Researcher: The target is D-alanyl carrier protein, and the binder is a nanobody.

Target sequence: MKEKVLEIFIEVTGNDEISEDLDLNLFDAGLLDSLAIIEVLLQLEEKLGIKLQPTDLEREDMSTVNKLTAFLENRK

Starting nanobody: QLQLVESGGGLVQAGGSMRLSCAASRNIANLVVGWHRQAPGKQRELVAKILGTSTDYADSVKGRFTISRDNTKNTVYLQMNSLKVEDTAVYYCAAGAWEGYYDYWGQGTQVTVSS

This is the structural model for those sequences.
Amino acid sequence: MKEKVLEIFIEVTGNDEISEDLDLNLFDAGLLDSLAIIEVLLQLEEKLGIKLQPTDLEREDMSTVNKLTAFLENRK
Amino acid sequence: QLQLVESGGGLVQAGGSMRLSCAASRNIANLVVGWHRQAPGKQRELVAKILGTSTDYADSVKGRFTISRDNTKNTVYLQMNSLKVEDTAVYYCAAGAWEGYYDYWGQGTQVTVSS
Repeated sequence: MKEKVLEIFIEVTGNDEISEDLDLNLFDAGLLDSLAIIEVLLQLEEKLGIKLQPTDLEREDMSTVNKLTAFLENRK
Repeated sequence: QLQLVESGGGLVQAGGSMRLSCAASRNIANLVVGWHRQAPGKQRELVAKILGTSTDYADSVKGRFTISRDNTKNTVYLQMNSLKVEDTAVYYCAAGAWEGYYDYWGQGTQVTVSS
């Protein structure tokens, strides 16, 4: 799960330095905006078959690689 | 890169009507779009928002203003009826993935309601 989430964030942001700190807050770093968020959610469906809309999670759940990974592994 | 451009503002007499347009440079169907306004000396306030088919309004404009969208034109509208002098403000279109987190803003359009 984590490796796939990392790959999606790198592809969407164009920033491979994210791999160096999986707890980097991507909003604070200026790497995620609203269009990037939508693209990440689309990539989760395309690559992992996971269908999510912004209303299915909180902004904080997408703020780091580790947080989104935990959200996806614990979704119930 | 999303550009939002407001249009349709101007001078109108109290009791009149005006329609504002917010044209987006790309598809915004998946975003929350909100009309905000700022009167001189006041803080900017949300007037109306739309996400999909869901709409919400500030109490001060409920029943007088209607937000709508045309996804074939990437455009969101604000129909303003029964205008009052206190509706005088610069009106801004804004968009984002979550309510309260608007990443994209237009330049604003002036609406002036004369008595």

Where does the nanobody sit?

Modeller: On a mostly helical patch that includes target Asp33, Ser34, Leu35, Ile37 and Ile38 and the stretch from Pro54 to Met62. The binder's CDR3 loop makes most of the contacts, helped by CDR1. Numbering runs sequentially along each chain, with no antibody scheme. Every structure and binding verdict here is computed, not measured.

Researcher: Is Asn30Asp + Gly96Arg predicted to outperform the starting design?

Modeller: No, it underperforms. Binder Asn30 in CDR1 originally grazes target Ile38, and Gly96 in CDR3 grazes target Ser34. The variant cannot be placed reliably, so its contacts are unknown. Arginine may be too bulky for the glycine's space, but either swap could be responsible.

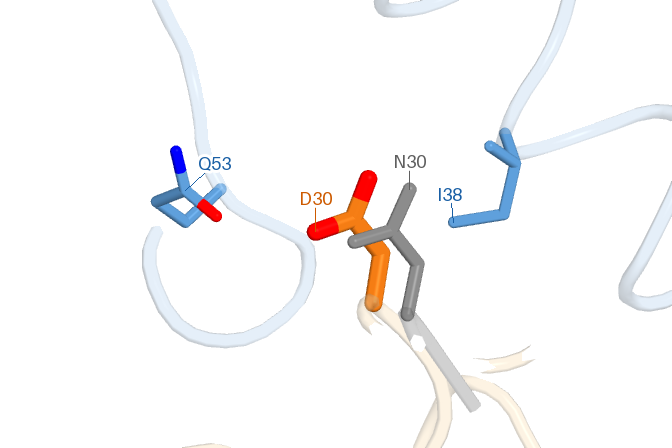
Asn30Asp is shown with target Ile38 and Gln53, with the old side chain gray, the new one orange and target residues blue. Only one of the repeated predictions is pictured each time, with dashes for its possible hydrogen bonds; the text goes by what most predictions agree on, which may be fewer bonds.

Researcher: Is Gly96Ala + Tyr104Leu bad news for predicted binding?

Modeller: Neither good nor bad, so the start remains the running best. Alanine grazes target Ser34 as glycine does. In CDR3, leucine gives up the tyrosine's hydrogen bonds to target Asp33 and the Leu35 backbone, along with its packing against Leu35. It rests against target Ser34 instead, which may compensate.

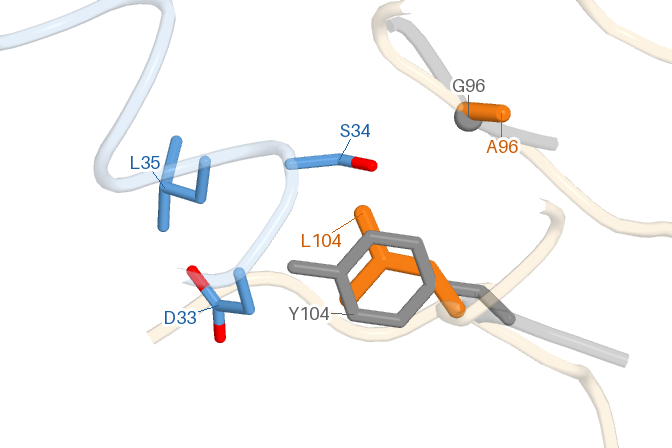
Tyr104Leu and Gly96Ala are shown with target Asp33, Ser34 and Leu35.

Researcher: Tell me if Asn30Asp + Tyr104Arg compromises binding.

Modeller: Yes, predicted binding is compromised, and no dependable arrangement emerges. Arginine might seem a partner for target Asp33, but the tyrosine it replaces also lies against target Leu35, where a charge may fit poorly. The effect of Asn30Asp cannot be separated out.

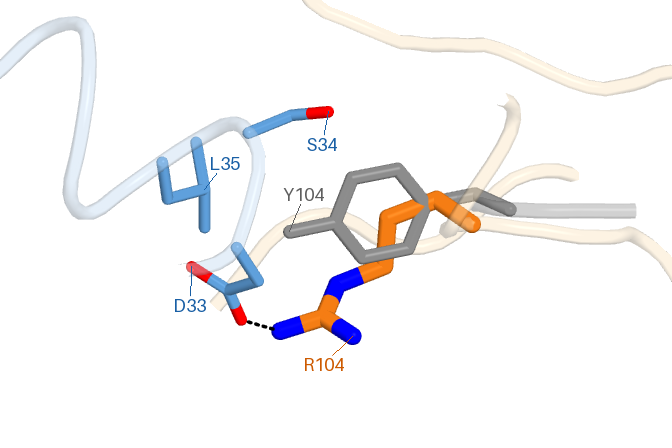
Tyr104Arg is shown with target Asp33, Ser34 and Leu35.

Researcher: Classify the effect of Arg26Met + Trp98Val on predicted affinity: enhancing, neutral or detrimental?

Modeller: Detrimental. Binder Arg26 in CDR1 leans on target Leu35. Trp98 in CDR3 spans target Ile37, Pro54, Glu58, Arg59 and Met62, and hydrogen-bonds to the Pro54 backbone. The variant's placement is uncertain, but valine is plausibly too small to cover that surface.

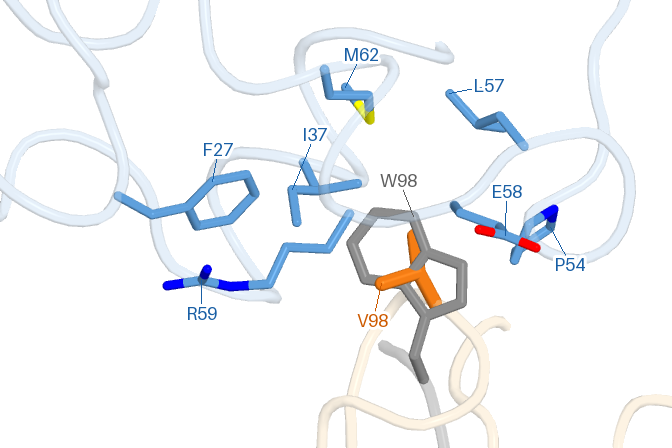
Trp98Val is shown with target residues including Ile37, Pro54, Arg59 and Met62.

Researcher: Is Leu51Phe + Tyr101Leu predicted to be better, worse or the same as the running best?

Modeller: Worse. Before the swaps, binder Leu51 in CDR2 just reaches target Thr55, and Tyr101 in CDR3 lies against target Arg59. Aromatic rings pair well with arginine, so losing one may matter, though there is no trustworthy model of this complex to check.

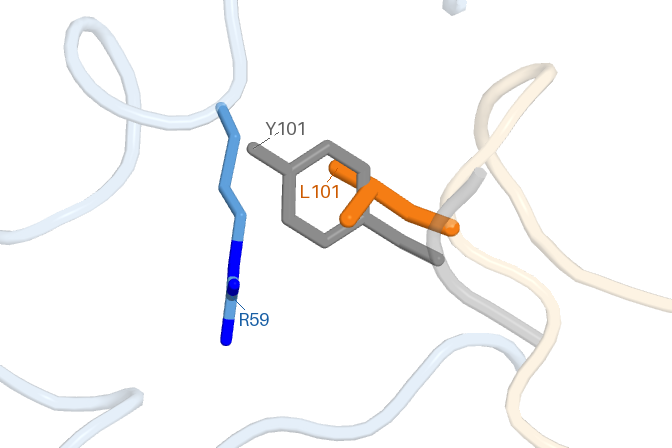
Tyr101Leu is shown with target Arg59.

Researcher: Does Gly96Ile + Trp98Glu outperform the running best?

Modeller: No, it is predicted to underperform, and it finds no convincing position. Glutamate puts a charge where the tryptophan meets nonpolar target Ile37, Pro54 and Met62, and isoleucine adds bulk near target Ser34. Either could disrupt the fit.

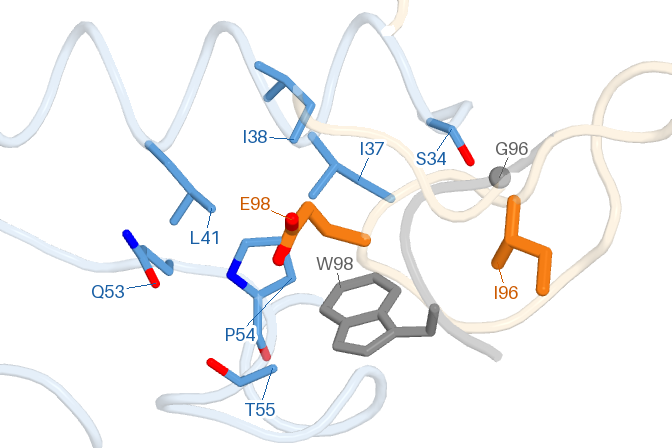
Trp98Glu and Gly96Ile, laid onto the earlier design's pose, are shown with target residues including Ser34, Ile37 and Pro54.

Researcher: Is Asn30His + Asp103Glu bad news for binding?

Modeller: Yes, the prediction is bad news. Binder Asp103 in CDR3 hydrogen-bonds to both the side chain and backbone of target Ser34. Glutamate keeps the charge, but its extra length may spoil that geometry. This is inference, since the new contacts are unresolved and histidine arrives too.

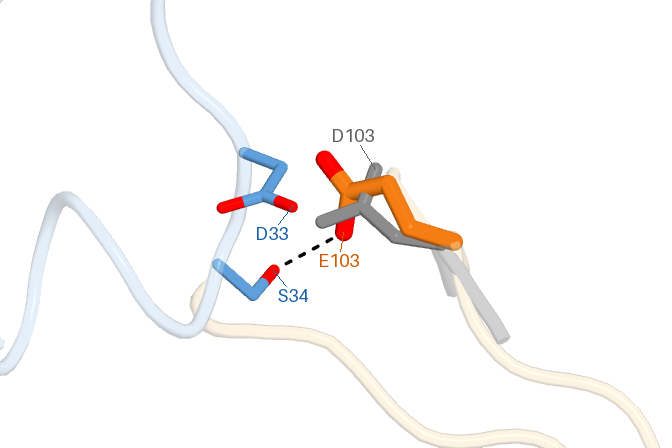
Asp103Glu is shown with target Asp33 and Ser34.

Researcher: Tell me if Leu51Phe + Asp103Gly compromises binding.

Modeller: Yes, computed binding is compromised, with no reliable placement. Glycine has no side chain to hold target Ser34, a likely cost. Phenylalanine near target Thr55 may also contribute, as both variants carrying it fare worse.

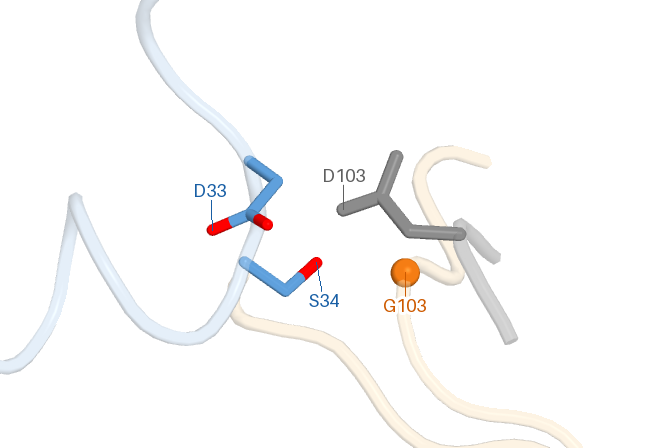
Asp103Gly is shown with target Asp33 and Ser34.

Researcher: Classify Asn30Leu alone: enhancing, neutral or detrimental?

Modeller: Neutral for predicted affinity, so it is not kept. Leucine turns a glancing contact with target Ile38 into proper packing. The two nonpolar side chains suit each other, yet the closer contact brings no clear gain.

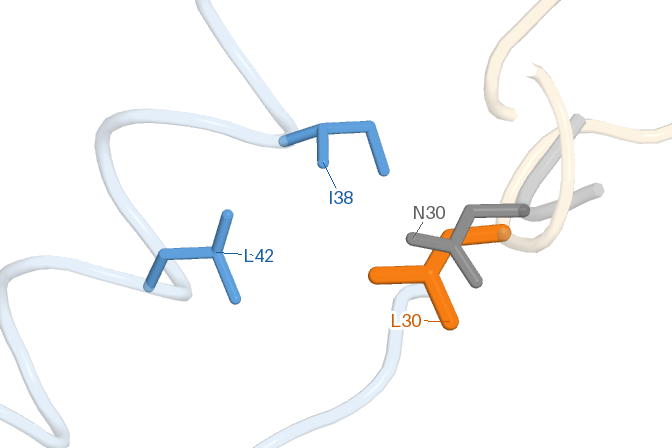
Asn30Leu is shown with target Ile38 and Leu42.

Researcher: Is Asn30Leu + Thr53Gly better, worse or the same?

Modeller: About the same in predicted binding. Leucine again settles against target Ile38. Binder position 53 in CDR2 has no consistent target contact as threonine or glycine, which may be why trimming it matters little.

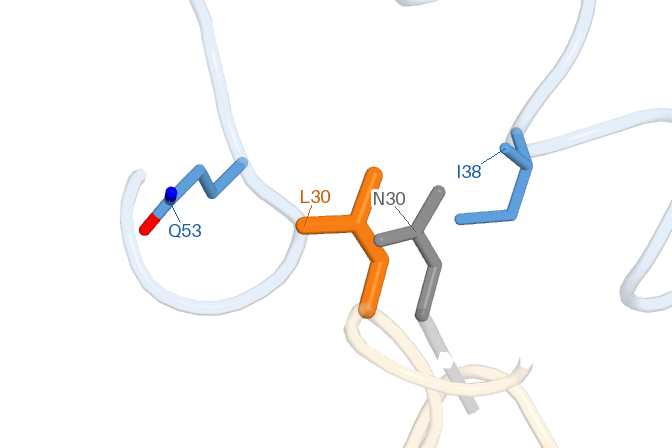
Asn30Leu is shown with target Ile38 and Gln53.

Researcher: Is Asn30Tyr + Tyr104His expected to outperform the running best?

Modeller: No, it is on par. The new tyrosine skims target Ile38 and Pro54. Histidine loses the hydrogen bonds of binder Tyr104 and only brushes target Asp33, Ser34 and Leu35. Binder Leu2 now packs against that leucine, perhaps offsetting the loss.

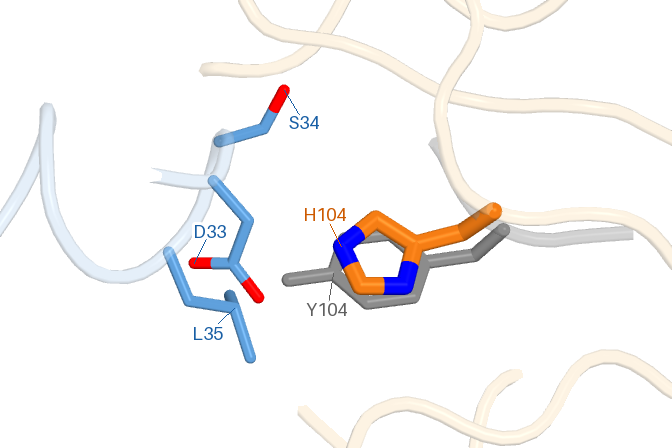
Tyr104His is shown with target Asp33, Ser34 and Leu35.

Researcher: Is Trp98Phe bad news for binding?

Modeller: No, it is good news for predicted binding, and this becomes the running best. Phenylalanine keeps the packing against target Ile37, Pro54, Glu58, Arg59 and Met62 while losing the hydrogen bond to the Pro54 backbone. That bond appears dispensable. The smaller ring may sit more comfortably, though the contacts alone do not explain the gain.

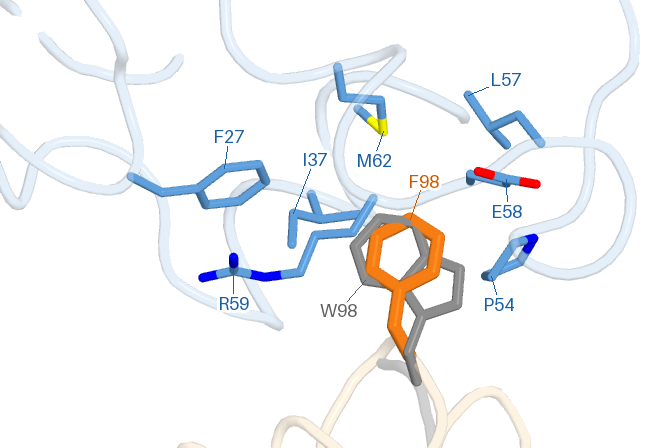
Trp98Phe is shown with target residues including Ile37, Pro54, Arg59 and Met62.

Researcher: Tell me if Phe98Leu + Tyr101Trp compromises that design's binding.

Modeller: Yes, modelled binding is compromised. Leucine keeps target Ile37 and Arg59 and reaches Leu57, but loses Pro54, Glu58 and Met62. Tryptophan extends beyond target Arg59 to Phe27, Asp33 and Ile37. Elsewhere, binder Ala97 gains target Ile38, while binder Tyr104 loses its bond to the target Leu35 backbone. The added contacts apparently cannot make up for the losses.

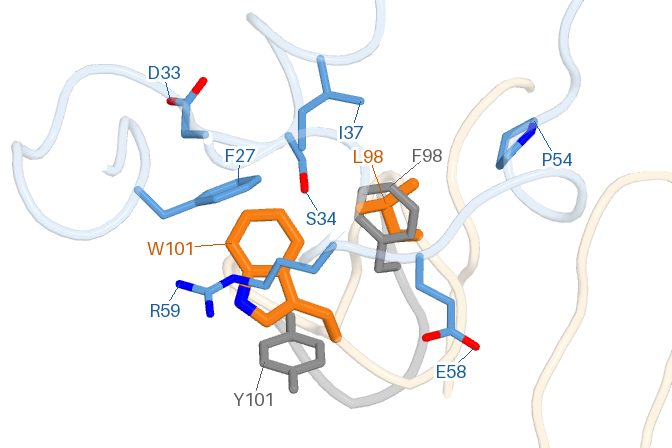
Phe98Leu and Tyr101Trp are shown with target residues including Phe27, Ile37, Pro54 and Arg59.

Researcher: Classify Asn30Asp + Leu51Arg: enhancing, neutral or detrimental?

Modeller: Enhancing for predicted affinity, so both join Phe98 in the running best. Two marginal contacts become packing: aspartate against target Ile38, and arginine against target Thr55. Arginine's long reach may help, but neither swap is tested alone. Aspartate's presence here suggests that its earlier setbacks owe more to its partner swaps or the surrounding design.

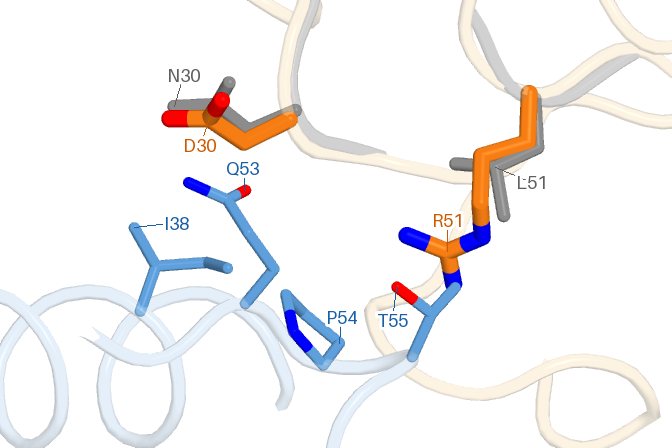
Asn30Asp and Leu51Arg are shown with target Ile38, Gln53, Pro54 and Thr55.

Researcher: Is Arg26Tyr + Ala97Tyr better, worse or the same?

Modeller: Worse, by prediction. Binder position 26 still packs against target Leu35. In CDR3, Tyr97 keeps the alanine's backbone hydrogen bond to target Ser34 and its packing against Ser34 and Ile37, and adds target Ile38, Leu41 and Pro54. Binder Tyr104 also gains contacts with target Asp33 and Ser34. However, binder Phe98 loses target Pro54, and binder Asp103 no longer packs against Ser34, so the large ring may be displacing its neighbours.

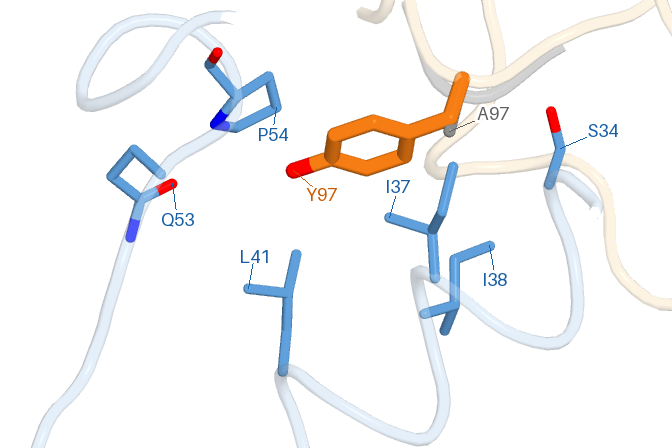
Ala97Tyr is shown with target residues including Ser34, Ile37, Leu41 and Pro54.

Researcher: Is it correct that Arg26Lys + Tyr102Trp outperforms the running best?

Modeller: Correct, it is predicted to, and both swaps are kept. Lysine touches target Leu35 more lightly than arginine, and binder position 102 in CDR3 has no stable target contact before or after. Binder Tyr104 gains a hydrogen bond to the target Ser34 backbone. A subtle loop adjustment is possible, but the swapped residues' own contacts do not explain the improvement.

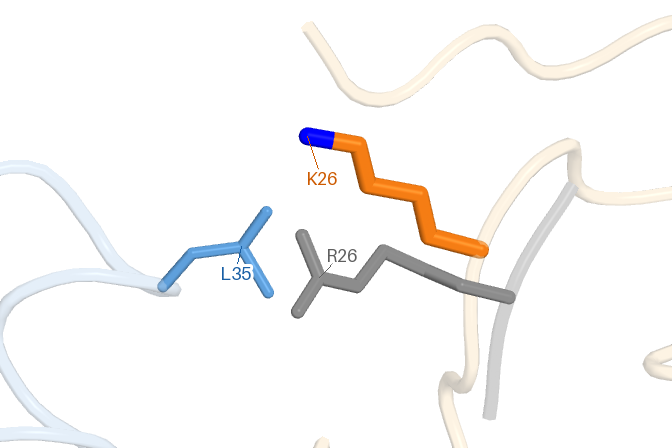
Arg26Lys is shown with target Leu35.

Researcher: Which design is best overall?

Modeller: The one carrying Arg26Lys + Asn30Asp + Leu51Arg + Trp98Phe + Tyr102Trp. Its predicted binding is far better than the start's, with moderate confidence in the modelled interface.

Final nanobody: QLQLVESGGGLVQAGGSMRLSCAASKNIADLVVGWHRQAPGKQRELVAKIRGTSTDYADSVKGRFTISRDNTKNTVYLQMNSLKVEDTAVYYCAAGAFEGYWDYWGQGTQVTVSS

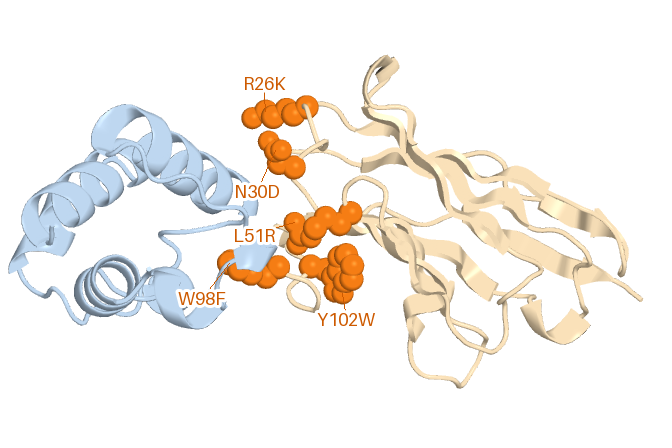
The whole final complex is shown with the target pale blue, the binder pale orange and side chains that differ from the start as orange spheres.

Researcher: What does this target want from a binder?

Modeller: The predictions favor an aromatic ring at binder position 98, phenylalanine over tryptophan, against target Ile37, Pro54, Leu57, Glu58, Arg59 and Met62. They also favor holding target Ser34 with the backbone of a small binder Ala97 and the short carboxylate of Asp103, and keeping binder Tyr101 against target Arg59.

Around that core, binder Asp30 and Leu31 cover target Ile38, and the long Arg51 reaches target Pro54 and Thr55. Binder Tyr104 hydrogen-bonds to target Asp33, Ser34 and Leu35, although variants with leucine or histidine there hold level. Binder position 30 accepts varied side chains, while Lys26 and Trp102 are supported only as a pair.

The predictions argue against nonaromatic residues at binder position 98, bulk at 96 or 97, replacing Tyr101, arginine at 104, and lengthening or removing the acid at 103, though each warning comes from paired swaps. They favor preserving the fit of the CDR3 core over simply adding contacts.